The binder covered a largely helical patch on a YdhG-like domain-containing protein from Leifsonia. The target's C-terminal helix ran through this patch, offering small and medium nonpolar side chains, a tyrosine and an arginine, and it was flanked by the ends of two other helices and their adjoining loops.

Target sequence: MARGVEADTVEEYLDRIGEPFSAALRTVRDRIVELLPEAEQVISYRVPVFRYHGRGLIGLSATAKECSLLLMSPPAAAALDGTLSEGSFSGATLHFPPDAPLGVDTLRTIIAYRVAEAAR

Starting nanobody (VHH): QLQLVESGGGLVQAGGSLRLSCTASGSTFGIGWFRQGPGKEREFVAYIFVGLDKIMYADSVKGRFTISRDNAKNTLYLQMNSLKSEDTAVYYCAAVDANSPDVKLVWGKGTRVTVSS

Here is the predicted structure of the unmutated complex.
Amino acid sequence: MARGVEADTVEEYLDRIGEPFSAALRTVRDRIVELLPEAEQVISYRVPVFRYHGRGLIGLSATAKECSLLLMSPPAAAALDGTLSEGSFSGATLHFPPDAPLGVDTLRTIIAYRVAEAAR
Amino acid sequence: QLQLVESGGGLVQAGGSLRLSCTASGSTFGIGWFRQGPGKEREFVAYIFVGLDKIMYADSVKGRFTISRDNAKNTLYLQMNSLKSEDTAVYYCAAVDANSPDVKLVWGKGTRVTVSS
């Protein structure tokens, strides 16, 4: 559990998350930026969230045990469950260990689904 | 850059059918249809995720519209049956370019469908 983290920016959040989780989240964050360069990185619900065209698309967090990618869409998580080669779903959250950050192909699949789902 | 060209729009009576086409100039990770009715925001209609064996339909068109592809012609189709006046809209093809490093929908210019009573 990321206890008492109060951050106004994504960089501040990542600075305050302990290792090895911070490095893993930075790796995934950087991969997301390459896939979705127009997304705005904000703190929402006390975690990093990528907003795309005014909508929160995905988020990042860590507990004391693992890293998480927040899909912010139960339907997307249900559709993708069983189709990805890494991570494990619990509700709309894809968990991954800090020594195995989610890869570009996994992130591309998730982001492509969310972009299409949220398109206006 | 990927280009998408829609065709097949027109005037049709309620209860009728129409087939829209979208020809893509390159490979896509996903491709689908969106529409914008008069005075409304653009909305999702149907989408194919190429690598997932997954097709999505908006609830409002399920059972009436069918999305399909002809890979040889690099063309996406939308078969619209049992058309209603509320289906009146400009229909846009949108796709994620498989050759782009980013995930971004590329949009066609649209084709107009008018359903008259």
């Amino acid at each position: 559990m990321a206890r008492g983290v109060e951050a106004d920016t994504v960089e501040e959040y990542l600075d305050r998350i302990g290792e090895p989780f911070s490095a893993a989240l930075r790796t995934v964050r950087d991969r997301i930026v390459e896939l979705l360069p127009e997304a705005e990185q904000v703190i929402s619900y006390r975690v990093p969230v990528f907003r795309y065209h005014g909508r929160g698309l995905i988020g990042l967090s860590a507990t004391a045990k693992e890293c998480s990618l927040l899909l912010m869409s139960p339907p997307a998580a249900a559709a993708l469950d069983g189709t990805l080669s890494e991570g494990s779903f619990s509700g709309a959250t894809l968990h991954f260990p800090p020594d195995a950050p989610l890869g570009v192909d996994t992130l591309r699949t998730i982001i492509a689904y969310r972009v299409a789902e949220a398109a206006r | 850059q990927l280009q998408l060209v829609e065709s097949g729009g027109g005037l049709v009576q309620a209860g009728g059918s129409l087939r829209l086409s979208c020809t893509a100039s390159g490979s896509t990770f996903g491709i689908g249809w969106f529409r914008q009715g008069p005075g409304k925001e653009r909305e999702f209609v149907a989408y194919i995720f190429v690598g997932l064996d997954k097709i999505m339909y908006a609830d409002s068109v399920k059972g009436r519209f069918t999305i399909s592809r002809d890979n040889a012609k690099n063309t996406l189709y939308l078969q619209m049956n049992s058309l209603k006046s509320e289906d009146t809209a400009v229909y846009y093809c949108a796709a994620v370019d498989a050759n782009s490093p980013d995930v971004k929908l590329v949009w066609g210019k649209g084709t107009r469908v008018t359903v008259s009573s």

All structures here were predicted, and effects on binding were computed from those models rather than measured. Numbering is sequential along each chain and follows no antibody scheme.

In the starting model, binder Val103 made a backbone-to-backbone hydrogen bond with target Leu35 and nestled against Ile111, Ala112 and Val115. Binder Phe29, Tyr47, Phe49, Met56 and Leu105 lined the same C-terminal helix, while binder Leu52 and Lys54 reached the flank around target Ala79, Leu80 and Thr83.

## Round 1: positions 54 and 105

K54W+L105R sharply decreased predicted affinity relative to the start. Binder Lys54 had rested on target Ala79, and binder Leu105 on target Val115, but the variant could not be placed reliably. A charge beside valine or a bulky indole on the flank could each have been responsible.

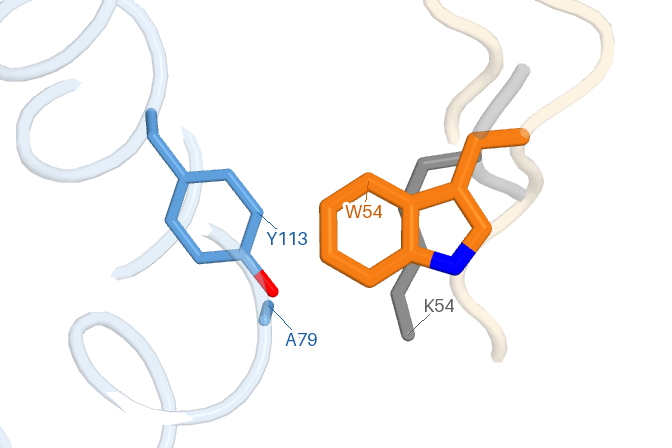
K54W is laid onto the earlier pose, with the old side chain gray, the new one orange, and target Ala79 and Tyr113 blue. Dashes in these pictures mark polar contacts in a single prediction; only those that persist from model to model count as bonds in the text.

## Round 2: positions 49 and 103

The predicted effect of F49I+V103F was strongly negative. Binder Phe49 had lain against target Ala112 and Tyr113, and no dependable pose remained. A phenyl ring may have been too large for the place binder Val103 occupied between target Leu35 and the C-terminal helix, though that replacement was not tested alone.

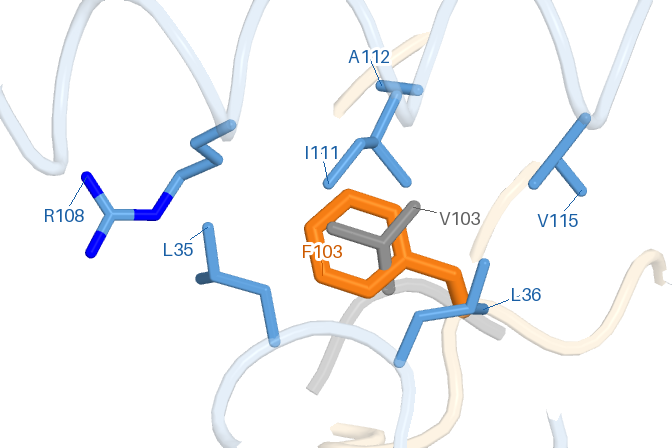
V103F is shown among target Leu35, Ile111, Ala112 and Val115.

## Round 3: positions 52 and 55

L52I+I55T increased predicted affinity and became the running best. Binder Ile52 kept leucine's contacts with target Thr83 and Thr109 but gave up Leu80, and neither residue at binder position 55 touched the target consistently. Contacts with target Pro37 and Val115 also thinned, so the gain had no evident explanation and could not be assigned to either replacement.

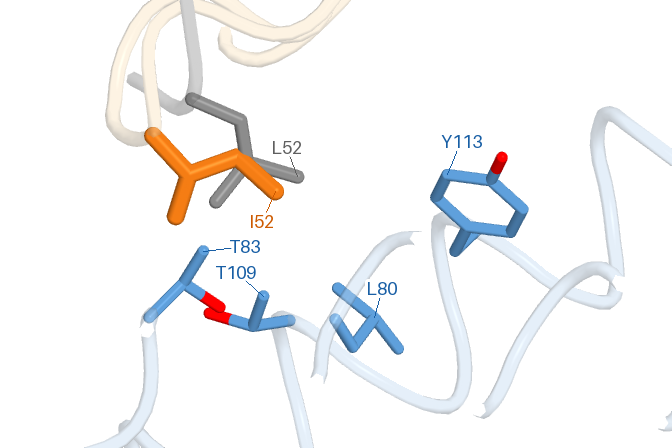
L52I is shown with target Leu80, Thr83, Thr109 and Tyr113.

## Round 4: position 104

With K104L, predicted affinity fell steeply. Binder Lys104 only grazed target Tyr52 in the running best, yet the leucine variant found no trustworthy pose. The lysine had formed a salt bridge with target Glu38 in the starting model, so its charge may have mattered even without a steady contact.

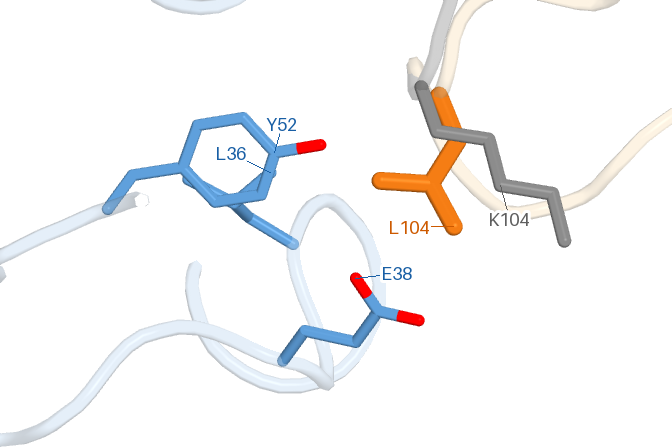
K104L is shown near target Leu36, Glu38 and Tyr52.

## Round 5: position 102

D102L left predicted affinity about the same and was not kept. Binder Asp102 had touched target Leu35, whereas leucine lay against Pro37. Trading a carboxylate for a nonpolar contact was apparently not enough in itself.

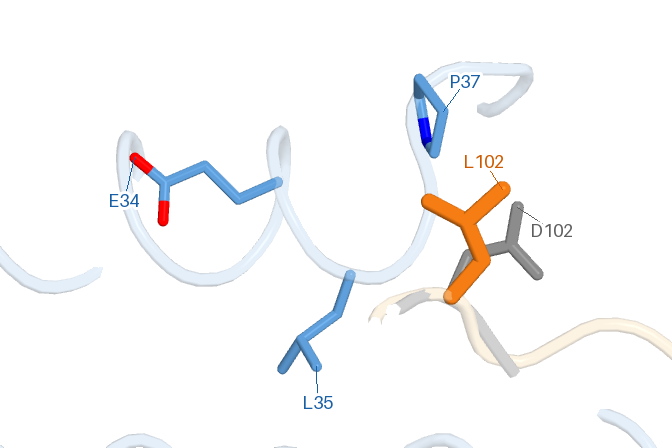
D102L is shown beside target Glu34, Leu35 and Pro37.

## Round 6: positions 52 and 54

I52Q+K54E had a large negative predicted effect. Binder Ile52 had leaned on target Thr83 and Thr109, and binder Lys54 had hydrogen-bonded to the backbone of target Ala79. The variant's placement was uncertain. Glutamate cannot donate a side-chain hydrogen bond as lysine can, and glutamine is far more polar than isoleucine, so both may have contributed.

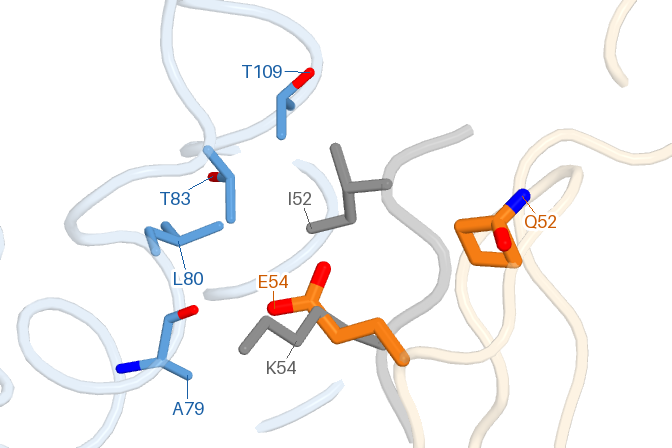
I52Q+K54E is laid onto the earlier pose beside target Ala79, Leu80, Thr83 and Thr109.

## Round 7: position 105

Predicted affinity decreased greatly with L105I. Both isomers contacted target Val115, and the small changes elsewhere, including binder Phe29 leaving target Thr109, hardly accounted for the drop. Isoleucine branches closer to the backbone, so this position may have required leucine's shape as well as its hydrophobicity.

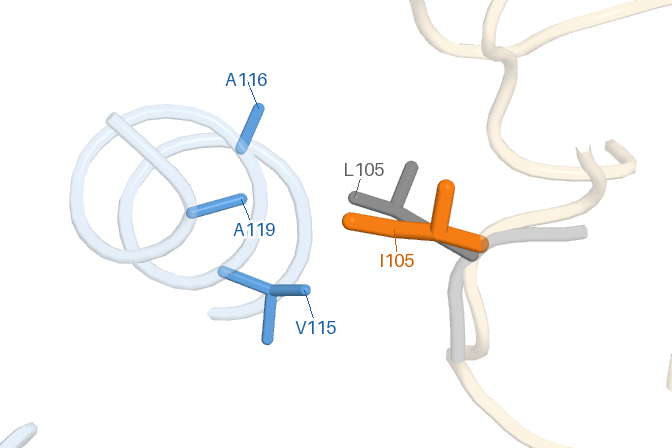
L105I is shown against target Val115, Ala116 and Ala119.

## Round 8: position 102

D102T had a positive predicted effect and was carried forward. The residue's contact moved from target Leu35 to Pro37, and binder Val103 regained target Val115, while binder Phe29 and Ile52 lost target Ala112 and Thr109, respectively. Leucine had made the same gains without benefit, so threonine's small, branched, polar side chain may instead have suited the binder loop's conformation.

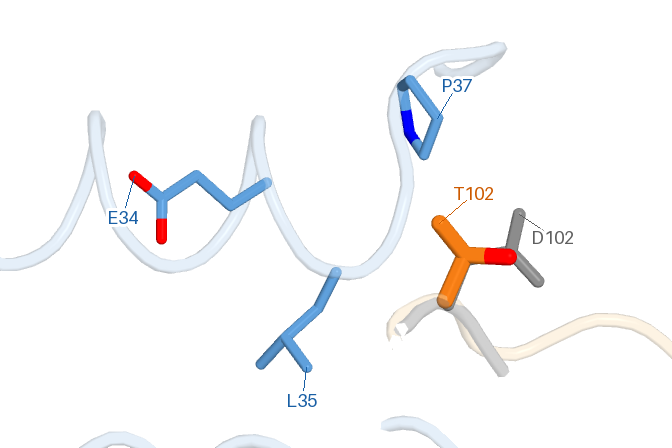
D102T is shown beside target Glu34, Leu35 and Pro37.

## Round 9: positions 52 and 101

I52Q+P101D lowered predicted affinity far below that of the new running best. Binder Gln52 retained target Thr83 and added Leu80, while binder Asp101, like the proline, only brushed target Glu34 and Leu35. Repulsion from Glu34 or a poorly accommodated amide at position 52 were plausible causes, but the contacts did not settle it.

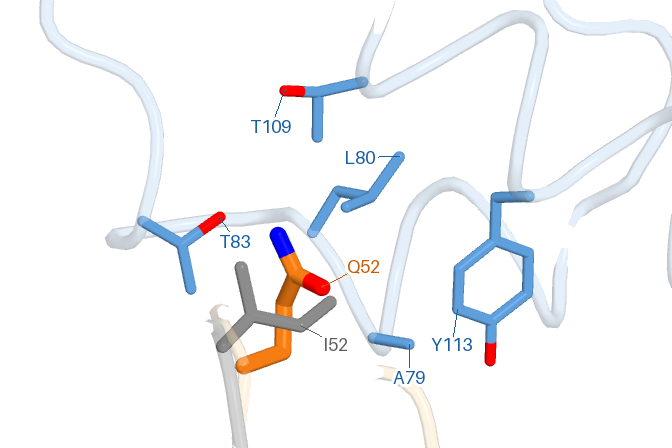
I52Q is shown with target Ala79, Leu80, Thr83, Thr109 and Tyr113.

## Round 10: positions 52 and 105

For I52T+L105I, the predicted effect was heavily negative. Binder Thr52 still met target Thr83, and binder Ile105 reached target Ala119 as well as Val115. Since L105I had been very costly alone, it was probably sufficient to explain this loss, despite the added contact.

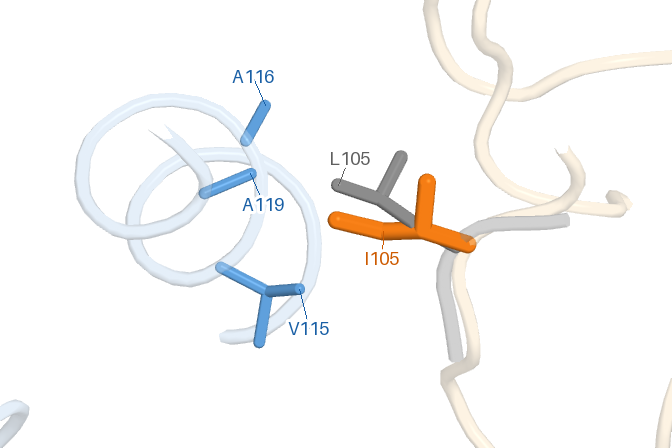
L105I is shown with target Val115, Ala116 and Ala119.

## Round 11: position 104

K104L, now made alongside binder Thr102, decreased predicted affinity. This time a pose held, with the leucine against target Tyr52, but binder Phe49 lost target Ala116 and binder Val103 exchanged target Val115 for Arg108. The penalty was milder than in round 4, though again consistent with a useful positive charge near target Glu38.

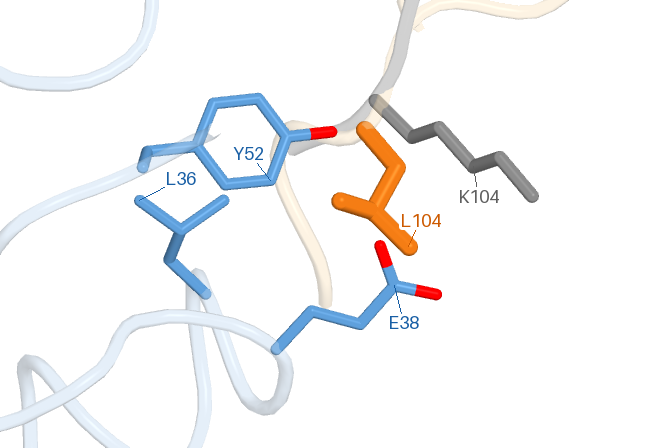
K104L is shown with target Leu36, Glu38 and Tyr52.

## Round 12: position 101

The predicted effect of P101V was roughly neutral, and proline stayed. Valine settled against target Glu34, where binder Pro101 had only skimmed Glu34, Leu35 and Arg108. The proline ring therefore seemed dispensable, which made its loss an unlikely sole explanation for round 9.

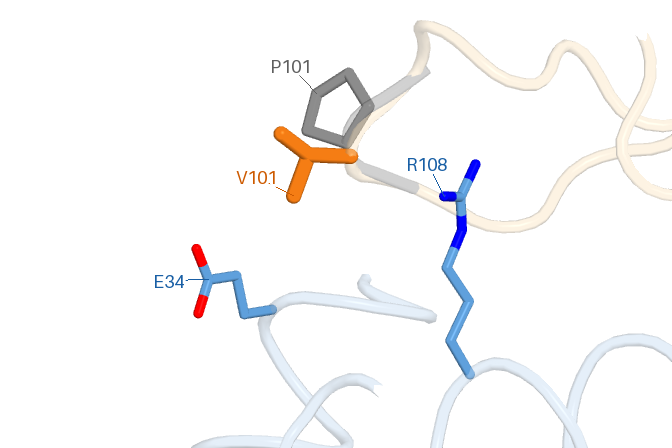
P101V is shown with target Glu34 and Arg108.

## Round 13: positions 103 and 105

V103T+L105D brought a severe decrease in predicted affinity. Both original binder residues had touched target Val115, with Val103 also covering Ile111 and Ala112, and the variant had no credible pose. Burying a hydroxyl and a carboxylate there would probably strip them of water with little in return.

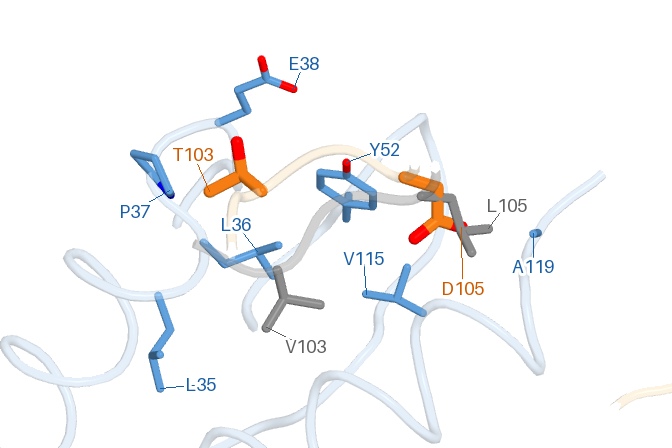
V103T+L105D is laid onto the earlier pose near target Leu35, Glu38, Val115 and Ala119.

## Round 14: position 49

F49I alone made little difference to predicted affinity and was not retained. In the running best, binder Phe49 lay on target Tyr113 and Ala116, whereas isoleucine met Thr109, Ala112 and Tyr113. Either nonpolar side chain appeared acceptable, pointing to V103F as the likelier liability in round 2.

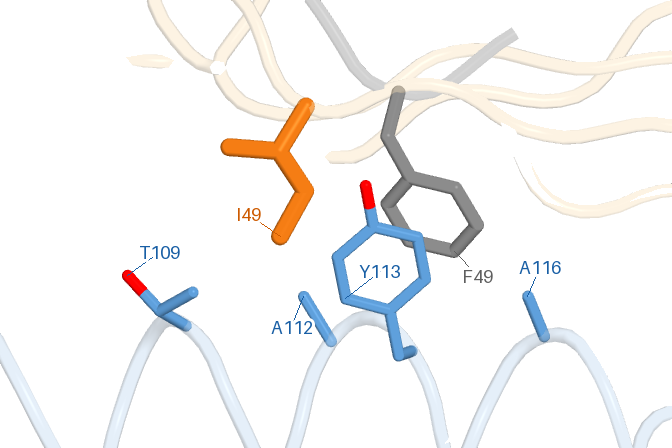
F49I is shown against target Thr109, Ala112, Tyr113 and Ala116.

## Round 15: positions 29 and 102

Predicted affinity rose with F29Q+T102M, which became the running best. Binder Gln29 preserved phenylalanine's packing against target Arg108 and added a hydrogen bond, for which an amide oxygen is well suited. Binder Met102 stayed on target Pro37. Nearby, the binder's Pro101 backbone and Val103 also engaged Arg108, and its Lys104 recovered the salt bridge with target Glu38. This polar network plausibly helped, but neither replacement was isolated.

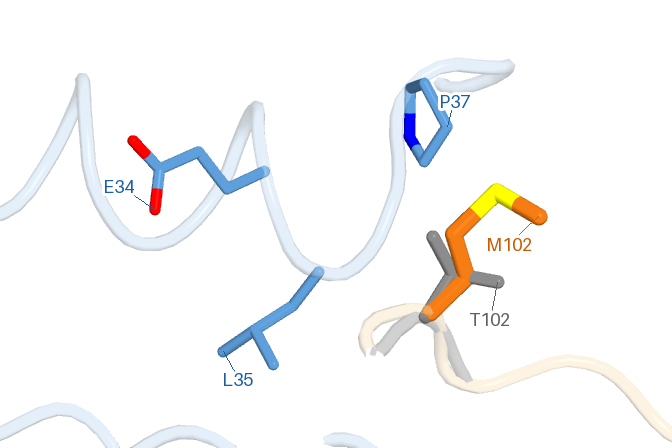
T102M is shown beside target Glu34, Leu35 and Pro37.

## Round 16: positions 52 and 103

I52N+V103A was strongly negative in its predicted effect. Binder Ile52 had touched target Thr83, and binder Val103 had fitted against target Arg108, Ile111, Ala112 and Val115. No reliable pose emerged. Alanine probably underfilled that space, although the polar asparagine may have shared the blame.

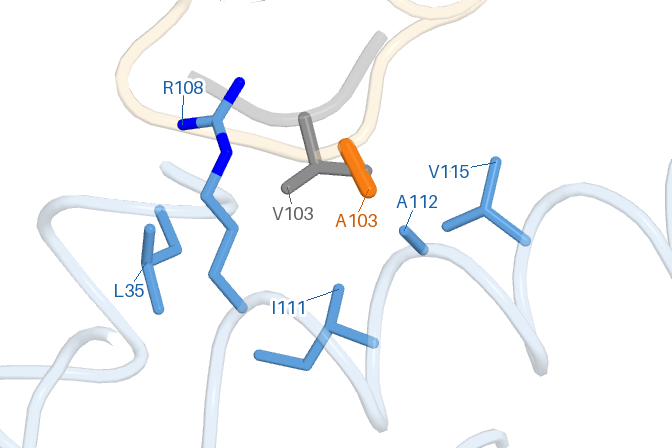
V103A is laid onto the earlier pose among target Leu35, Arg108, Ile111, Ala112 and Val115.

## Round 17: position 105

L105E decreased predicted affinity by a wide margin. Where binder Leu105 had sat against target Val115, glutamate made only glancing contact with Val115 and Ala119. Binder Met56 also left target Tyr113, and binder Pro101 lost its hydrogen bond to target Arg108. This nonpolar stretch of helix apparently offered a carboxylate no suitable partner.

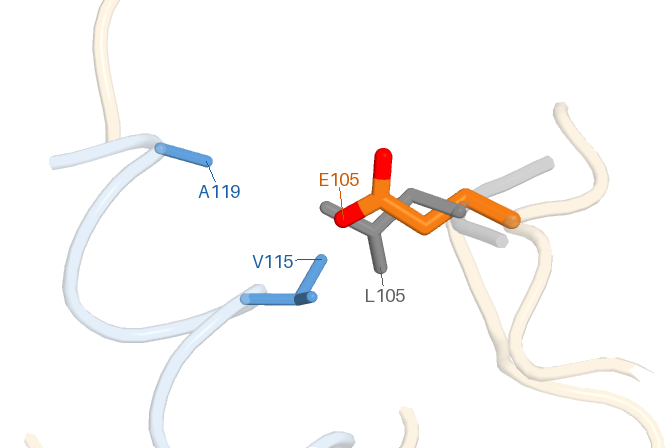
L105E is shown with target Val115 and Ala119.

## The resulting design and the target's preferences

The best design overall came from round 15 and carried F29Q+L52I+I55T+D102M. Its predicted affinity was far above that of the start, and its interface was modelled with confidence.

Final sequence: QLQLVESGGGLVQAGGSLRLSCTASGSTQGIGWFRQGPGKEREFVAYIFVGIDKTMYADSVKGRFTISRDNAKNTLYLQMNSLKSEDTAVYYCAAVDANSPMVKLVWGKGTRVTVSS

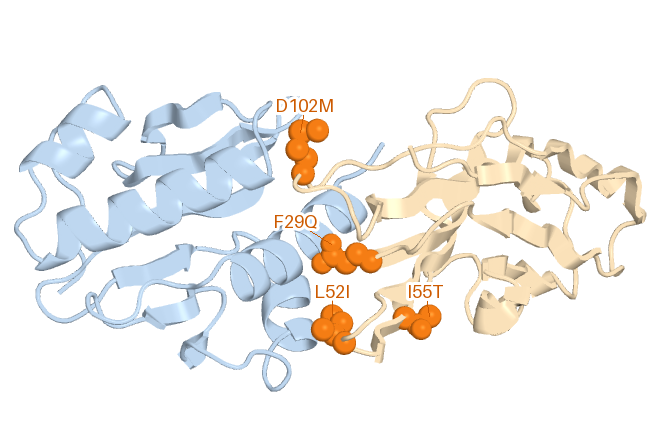
The final complex is shown with the target pale blue, the binder pale orange, and the side chains that differ from the start as orange spheres.

The predictions favored a closely fitted nonpolar center: valine at binder position 103, bonded through its backbone to target Leu35 and seated on the C-terminal helix, and leucine at 105 against target Val115. Every variant that altered either fared much worse, although 103 was only changed in pairs. Binder Phe34, Tyr47, Phe49 and Met56 extended this surface, with isoleucine also tolerated at 49.

Around that center, the models preferred lysine at binder position 104 near target Glu38, and glutamine at 29 facing target Arg108 in combination with methionine at 102 on target Pro37. Threonine at 102 also outperformed aspartate, and 101 accepted proline or valine. On the other flank, binder Ile52 and Lys54 were favored, on the evidence of paired replacements only. The predictions argued against charge or branching near the backbone at 105 and against trading the lysine at 104 for leucine. More tentatively, they disfavored polar residues at 52 and a larger, smaller or more polar side chain at 103.